User: What surface does this nanobody cover on its target, a HutD family protein from Fluviicola?

Target: MKILTEADFRSSTWSGGTTTQLIISPEGASLEERNFDWRISTAVVKTEVSDFTVFHGYERILIPLKGKLEMEHRTPNGVIRQDVSEFELARFSGEWSTKGKGKITDFNIFFKPVYHPKLHISHFSGETEVVLPETTDMVFLESGSCTAGIRFIHAPALLLIEDSEKVQLACSKDSRIISIELDLVD

Starting nanobody: EVQLVESGGGLVQAGGSLRLFCAASGFTVSRYYMAWLRQAPGKRREWVALIKHSGRTRYAKSVKDRFTISRDNAKNTVSLQMNSLKPEDTAIYFCAKKRRYDIRGSASWGQGTQVTVSS

The two are predicted to dock like this:
Amino acid sequence: MKILTEADFRSSTWSGGTTTQLIISPEGASLEERNFDWRISTAVVKTEVSDFTVFHGYERILIPLKGKLEMEHRTPNGVIRQDVSEFELARFSGEWSTKGKGKITDFNIFFKPVYHPKLHISHFSGETEVVLPETTDMVFLESGSCTAGIRFIHAPALLLIEDSEKVQLACSKDSRIISIELDLVD
Amino acid sequence: EVQLVESGGGLVQAGGSLRLFCAASGFTVSRYYMAWLRQAPGKRREWVALIKHSGRTRYAKSVKDRFTISRDNAKNTVSLQMNSLKPEDTAIYFCAKKRRYDIRGSASWGQGTQVTVSS
Repeated sequence: MKILTEADFRSSTWSGGTTTQLIISPEGASLEERNFDWRISTAVVKTEVSDFTVFHGYERILIPLKGKLEMEHRTPNGVIRQDVSEFELARFSGEWSTKGKGKITDFNIFFKPVYHPKLHISHFSGETEVVLPETTDMVFLESGSCTAGIRFIHAPALLLIEDSEKVQLACSKDSRIISIELDLVD
Repeated sequence: EVQLVESGGGLVQAGGSLRLFCAASGFTVSRYYMAWLRQAPGKRREWVALIKHSGRTRYAKSVKDRFTISRDNAKNTVSLQMNSLKPEDTAIYFCAKKRRYDIRGSASWGQGTQVTVSS
């Protein structure tokens, strides 16, 4: 198991907020070149209205971590409205022209259509031991802390599961994780 | 040291079949995702087939229903059965050990084995 922390993340500031890249794949890919298979990031959006950048050939999952988001998607087949509350998942095309309302902190995954990511959000009101499903490939520790074996981990952190070993987390009170199965479309 | 050695490549007529083999040492194939990739002349390396540690398989669209990935845990080997071969399947084929979070990238791969499909 590999653990990425804030020292491993890459942040950038732009006119509407701050984006933090947690991981991009394959290694050496970049957002600017549009040569990645998938990318996971968080963002703090400081403007009430945002025009989302169009990412041709990519799909998205967005989860508000703080605040709620009202989206309007302009698609070839008409306009779609999609509202998403804190810790709810919104899945939509990166090719659409999307306008968002709300100042939020969000979690994003961009991916090529060959991928079918499955995400699950867990909030632990008390100290909790969790055995991760064998299908779990990554875990984002969004808040709180956890122990994996002898390793103590503070949020924010991205846990990368490298082999078939069972992973058990001892999570603190009021911790939250996002579990990710990164799968390929059949 | 991790080593991957591919074999079984060769020249075959279109419509024919080949079976590729990958001998792994320095790690246990059943603990990792294992993949076949290929690189045609002048093209980027592309993934072909994946077998997860669970035994579940995935295939590139271009080879689905023609190719079958399998592994032999007792021999610590991975194989690729290639049927109904086409000239566009001509490439160097590589066996790769995969990270679960980077299932189309590569952490380690072998020397490769040449497959040439004549029209």

Reply: It covers a largely acidic patch of strands and loops, including the target's D137, E162, D163 and D183, with hydrophobic footholds at V114, M138, L160 and L184. All structures and binding effects described here are computed, not measured. Numbering is sequential along each chain and follows no antibody scheme. Each variant is compared with the template, meaning the best design so far.

User: What do H53N and D102T do to the starting nanobody?

Reply: They are predicted to weaken binding greatly. In the template, H53 in CDR2 rests against the target's E134 and S164, while D102 in CDR3 hydrogen-bonds to the target's S25. The variant has no reliable binding pose, so its contacts cannot show which substitution matters more.

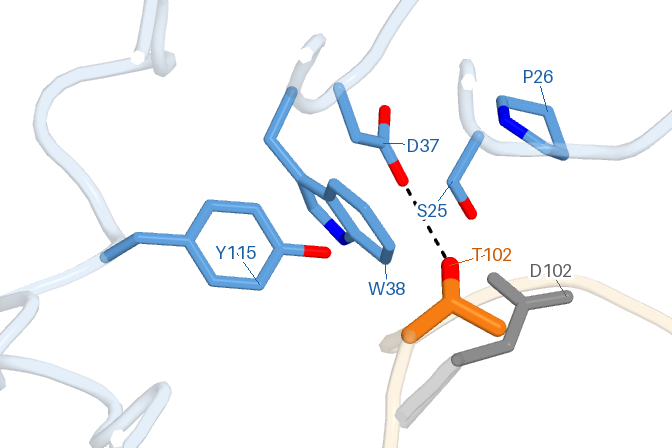
D102T is shown near target S25, D37 and W38, with the old side chain gray, the new one orange and target residues blue. Only one of the repeated predictions is pictured each time, with dashes for its possible hydrogen bonds; the description keeps to bonds found in a majority of the models.

User: How about R31H with R58N?

Reply: The prediction is essentially level, and the template stays. In CDR1, R31 has a salt bridge to the target's D163 and a backbone hydrogen bond with S164, whereas H31 only grazes them. In CDR2, N58 gives up arginine's bridge to target D183, keeps the L184 contacts and hydrogen-bonds to D186. The binder's Y101 also gains a hydrogen bond to target E162, so new bonds may offset the lost bridges.

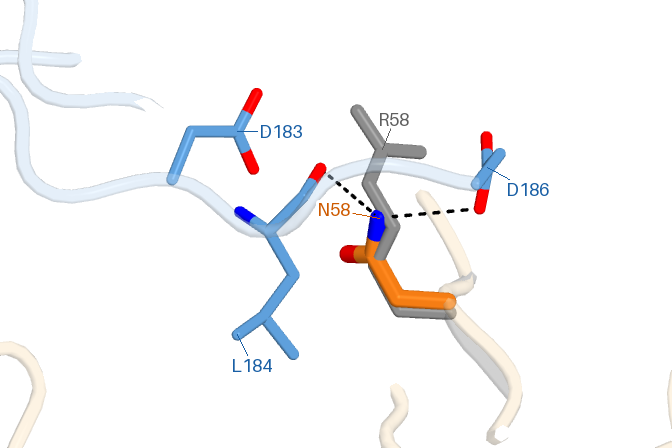
R58N is shown beside target D183, L184 and D186.

User: And Y33F with R100Y?

Reply: That variant comes out far behind in the prediction. The template's Y33 hydrogen-bonds to target D137, while R100 in CDR3 forms a salt bridge with the same aspartate and hydrogen bonds to the target backbone at E134, T136 and D163. Removing both the hydroxyl and the positive charge plausibly undoes this network, though the variant cannot be placed with confidence.

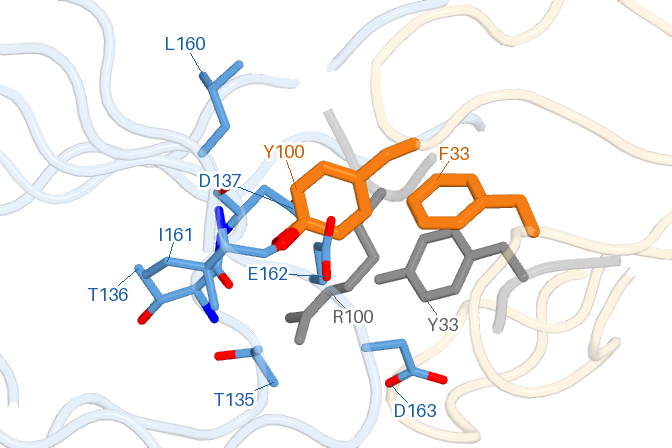
R100Y and Y33F appear with target T136, D137 and D163.

User: What if R100Y is paired with L50P?

Reply: It is again a large predicted loss, with no dependable pose. The binder's L50 only brushes target L184, but proline could distort the CDR2 backbone. Tyrosine also cannot reproduce arginine's charge and multiple hydrogen bonds, so either substitution could be responsible.

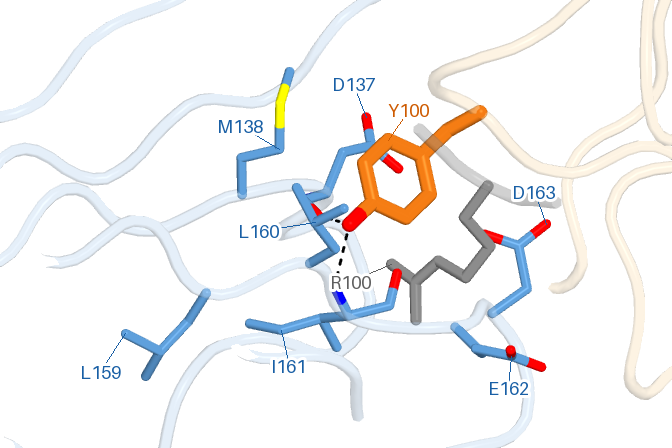
R100Y is shown among target D137, I161, E162 and D163.

User: What happens with H53K and Y101I?

Reply: The variant is plainly inferior by the score. The template's Y101 lies against the target's M138, L160 and E162, and H53 against E134 and S164. Both rings may fit these surfaces better than their replacements, but the new contacts are too uncertain to tell.

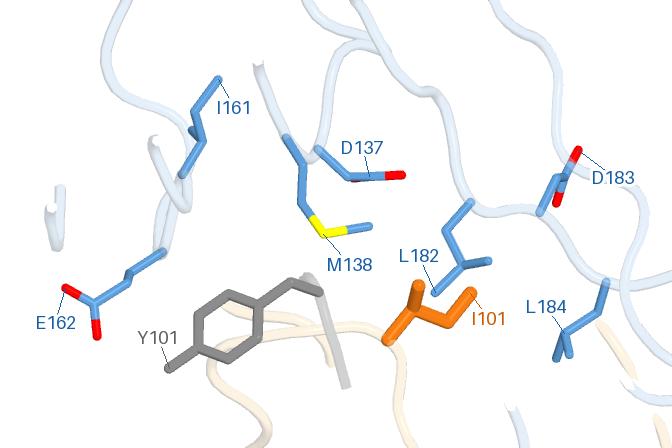
Y101I is overlaid on the template's pose near target M138, I161 and E162.

User: How does K52Y with D102A fare?

Reply: Binding is predicted to weaken sharply. The binder's K52 forms a salt bridge with target D183, which neutral tyrosine cannot do, and alanine cannot supply D102's side-chain hydrogen bond to target S25. Both losses are plausible causes, although no trustworthy pose emerges.

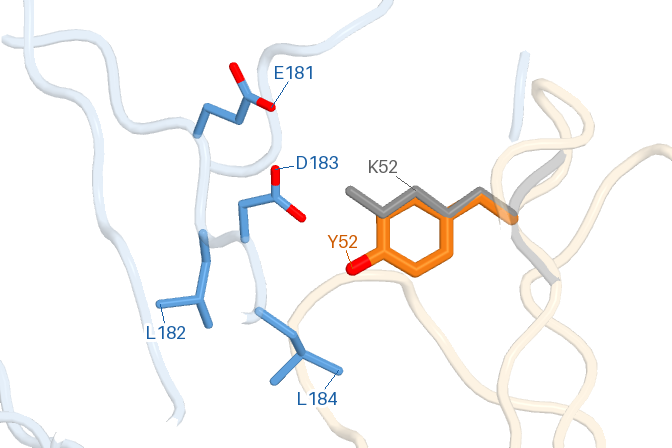
K52Y is overlaid on the template's pose beside target E181, D183 and L184.

User: And two threonines, L50T and K52T?

Reply: They fall far behind in the prediction. Threonine is shorter than the leucine near target L184 and lacks the charge that lysine offers to D183. The variant's placement is unresolved, but both variants that replace the binder's K52 fit a preference for positive charge there.

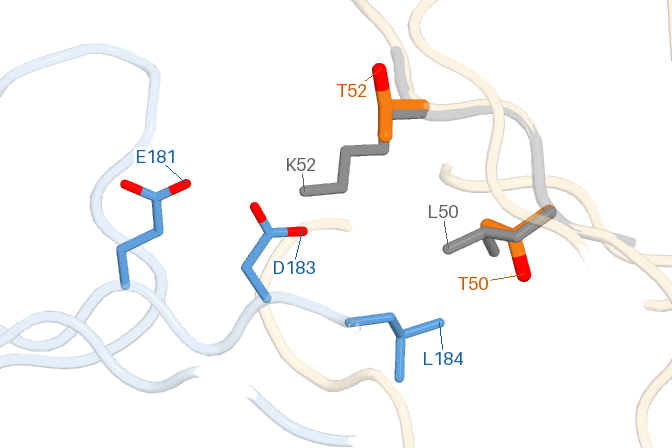
K52T and L50T are overlaid on the template's pose near target E181, D183 and L184.

User: What comes of Y33E with H53S?

Reply: A large predicted loss follows, without a convincing pose. Glutamate replaces the binder tyrosine that hydrogen-bonds to target D137, and may repel that aspartate. Serine, meanwhile, offers less surface than histidine to the target's E134 and S164.

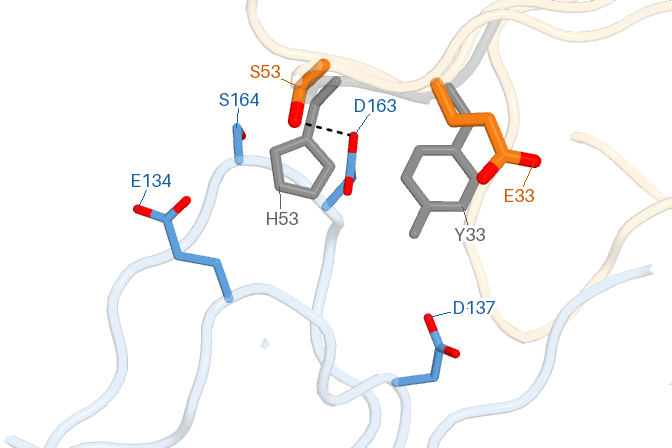
H53S and Y33E appear with target E134, D137, D163 and S164.

User: What about Y101A and R104K in CDR3?

Reply: This pair is far inferior by the score. Alanine removes the ring that covers target M138 and L160. Lysine keeps the charge of R104, which bridges to target D37 and lies against V114, Y115 and L184, but changes its shape. Lost packing is a reasonable guess, with no reliable pose to confirm it.

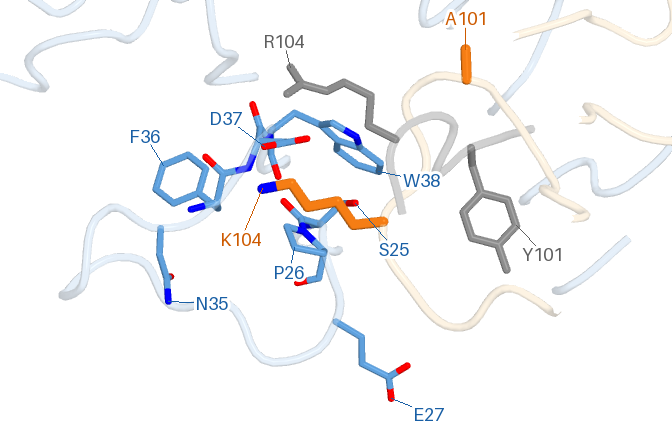
Y101A and R104K are overlaid on the template's pose near target S25, D37 and W38.

User: And R100H with Y101N?

Reply: The prediction puts it far behind. Histidine is shorter than arginine and mostly neutral, so it probably cannot sustain the bonds to target D137 and the nearby backbone. Asparagine offers little to the target's hydrophobic M138 and L160. Where this variant sits remains uncertain.

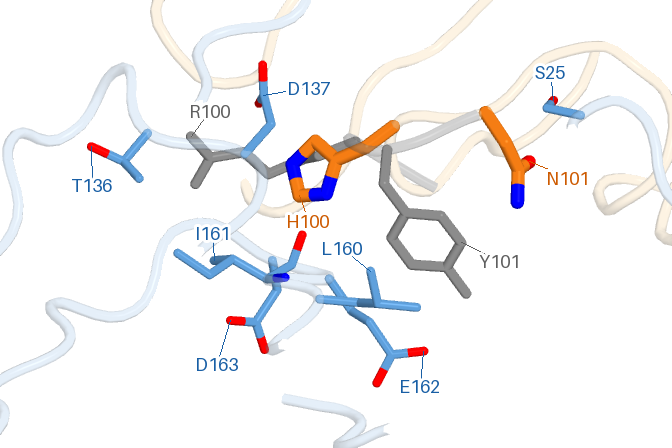
R100H and Y101N are overlaid on the template's pose near target D137, L160 and E162.

User: What do I103L and R104L do?

Reply: They are predicted to strengthen binding, and this variant becomes the template. The binder's position 103 shifts from target L182 and L184 to Y115, D183 and L184. L104 loses arginine's salt bridge to target D37 but still meets V114, Y115 and L184. That largely hydrophobic patch may suit leucine better than a charged side chain, though the two substitutions are not separated here.

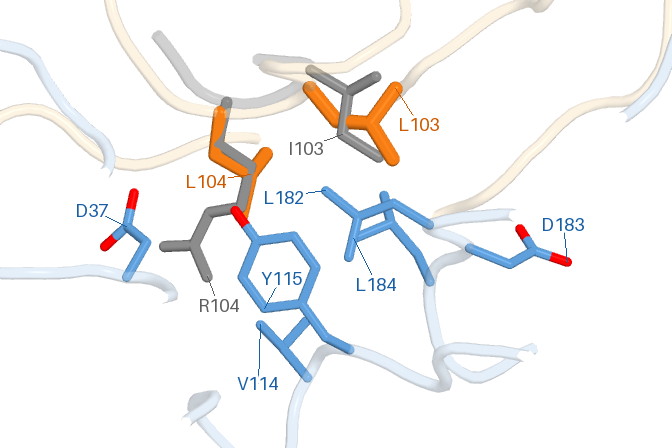
R104L and I103L appear with target D37, V114, Y115 and L184.

User: On that template, how do L50H and R100N fare?

Reply: They produce a large predicted loss. H50 keeps leucine's contact with target L184 and adds a hydrogen bond to D183. N100 touches target D137 and bonds to the I161 backbone, but lacks arginine's salt bridge and its bonds to E134, T136 and D163. Elsewhere, the binder's R56 gains bridges to target E181 and D183, while its W47 and R58 lose some packing. The gains apparently cannot replace what is lost.

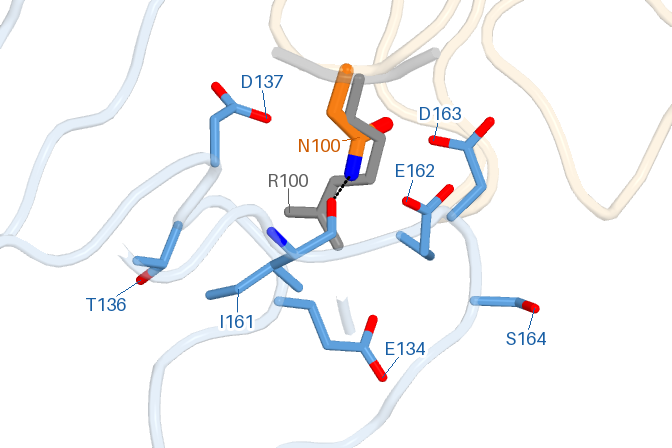
R100N is shown among target E134, T136, D137, I161 and D163.

User: What about R31K with L103I?

Reply: This variant comes out ahead in the prediction and is the new template. K31 keeps arginine's backbone bond with target S164, and the restored I103 touches D183 and L184 but no longer Y115. Those contacts do not explain the gain well. It may reflect adjustments nearby, as the binder's R100 adds a backbone bond with target E162, and its D102 now touches and hydrogen-bonds to target W38.

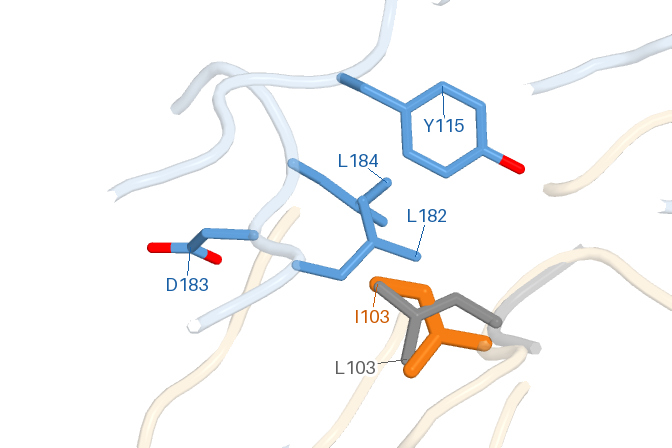
L103I is shown beside target Y115, L182, D183 and L184.

User: And Y101D with D102R?

Reply: Predicted binding is much weaker, and no credible pose emerges. Aspartate replaces a ring lying against target I23, M138, L160 and E162, putting negative charge by a hydrophobic and acidic surface. Arginine at 102 is probably a poor substitute for the short hydrogen-bond acceptor facing target S25 and W38.

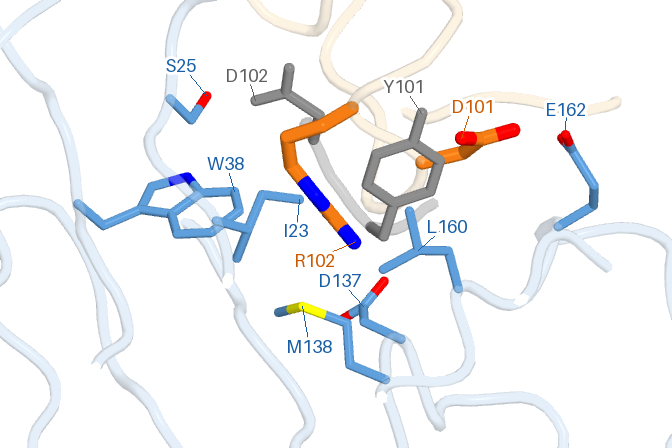
Y101D and D102R appear with target I23, S25, W38, M138 and L160.

User: What happens with K31D and K98F?

Reply: The result is a large predicted gain, and both substitutions enter the template. D31 keeps the backbone bond with target S164 and adds a further hydrogen bond and packing there. K98 only skims target E162, and F98 has no persistent target contact, so any effect it has may be through CDR3's shape. Among other shifts, the binder's I103 gains a backbone hydrogen bond to target Y115, while its R58 lets go of target L184. Neither substitution can take the credit alone.

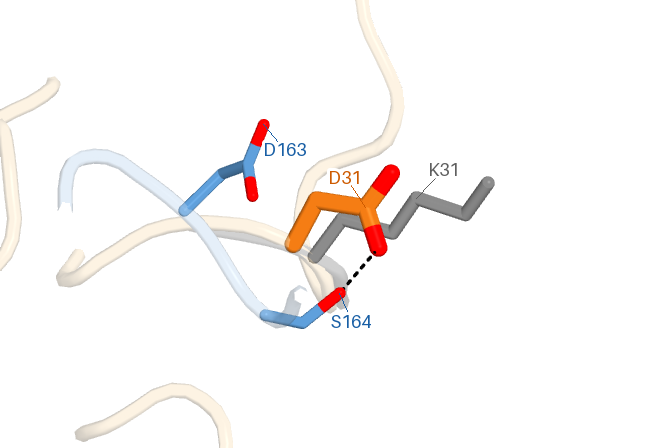
K31D is shown beside target D163 and S164.

User: How about D31K with D102S?

Reply: It is far inferior by the score. K31 retains only the backbone bond with target S164, and S102 scarcely reaches S25 and W38, both hydrogen-bond partners of D102. The binder's I103 also loses packing, and its R44 comes near the like-charged target K112. The result suggests that one or both aspartates matter.

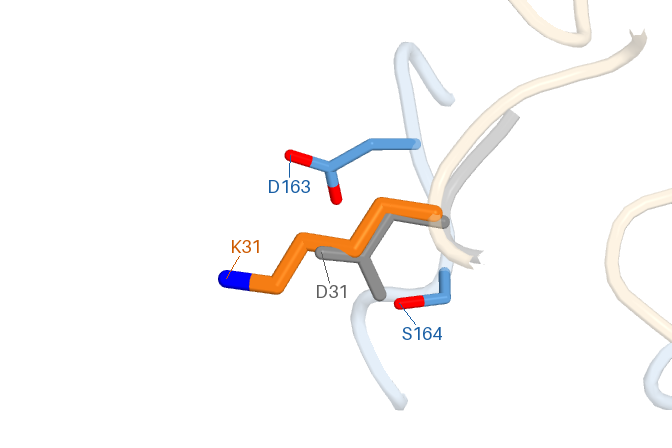
D31K is shown next to target D163 and S164.

User: And R100W with L104M?

Reply: That pair lands far behind in the prediction, with no settled pose. Bulky, neutral tryptophan is unlikely to reproduce arginine's network around target D137. Methionine seems a milder change for the leucine against target V114 and L184, but its effect cannot be separated.

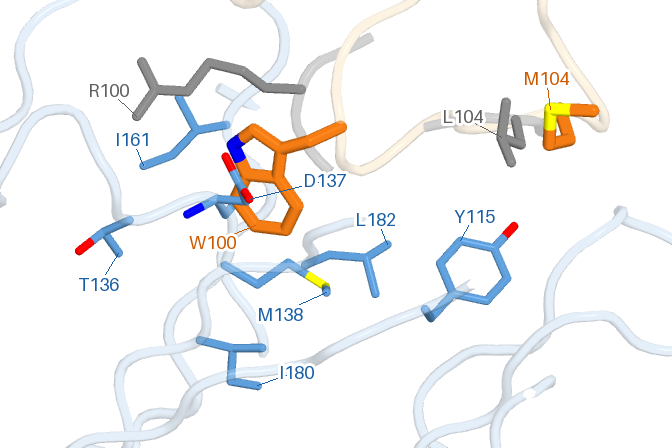
R100W and L104M are overlaid on the template's pose near target Y115, D137 and I161.

User: Which design is best overall?

Reply: It is the template carrying R31D, K98F and R104L relative to the starting nanobody, and it comes out far ahead of that start in the prediction, with a confidently modelled interface.

Its sequence is: EVQLVESGGGLVQAGGSLRLFCAASGFTVSDYYMAWLRQAPGKRREWVALIKHSGRTRYAKSVKDRFTISRDNAKNTVSLQMNSLKPEDTAIYFCAKFRRYDILGSASWGQGTQVTVSS

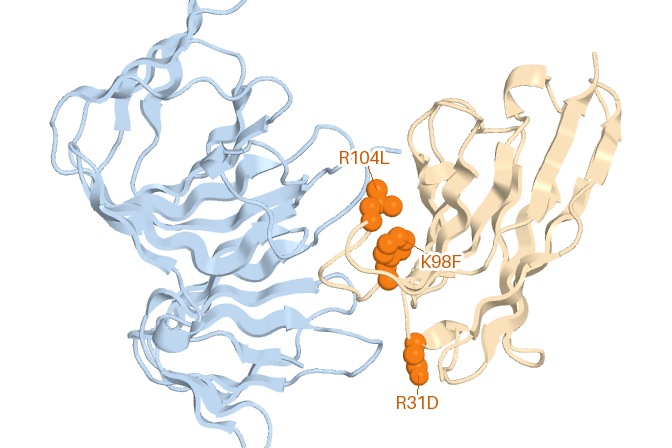
The whole complex shows the target in pale blue and the binder in pale orange, with side chains that differ from the start as orange spheres.

User: What does this target want from a binder?

Reply: The predictions favor a CDR3 that combines specific polar bonds with hydrophobic packing. That means arginine at 100 for target D137 and the surrounding backbone, tyrosine at 101 for I23, M138 and L160, and aspartate at 102 for S25 and W38. Aliphatic side chains at binder positions 103 and 104 cover the target's V114, Y115 and L184.

Around that core, they favor keeping the binder's Y33 facing target D137, its K52 bridging to target E181 and D183, and its H53 against target E134 and S164. Aspartate at 31, bonded to target S164, is favored together with phenylalanine at 98.

Because the substitutions come in pairs, these individual preferences are inferences. Still, every variant that replaces the binder's Y33, K52, H53, R100, Y101 or D102 is a predicted loss, as is every one that replaces L50, so those are the changes to avoid. An acidic target also does not call for positive charge everywhere: the favored design sheds it at 31, 98 and 104 while keeping the well-placed charges at 52 and 100.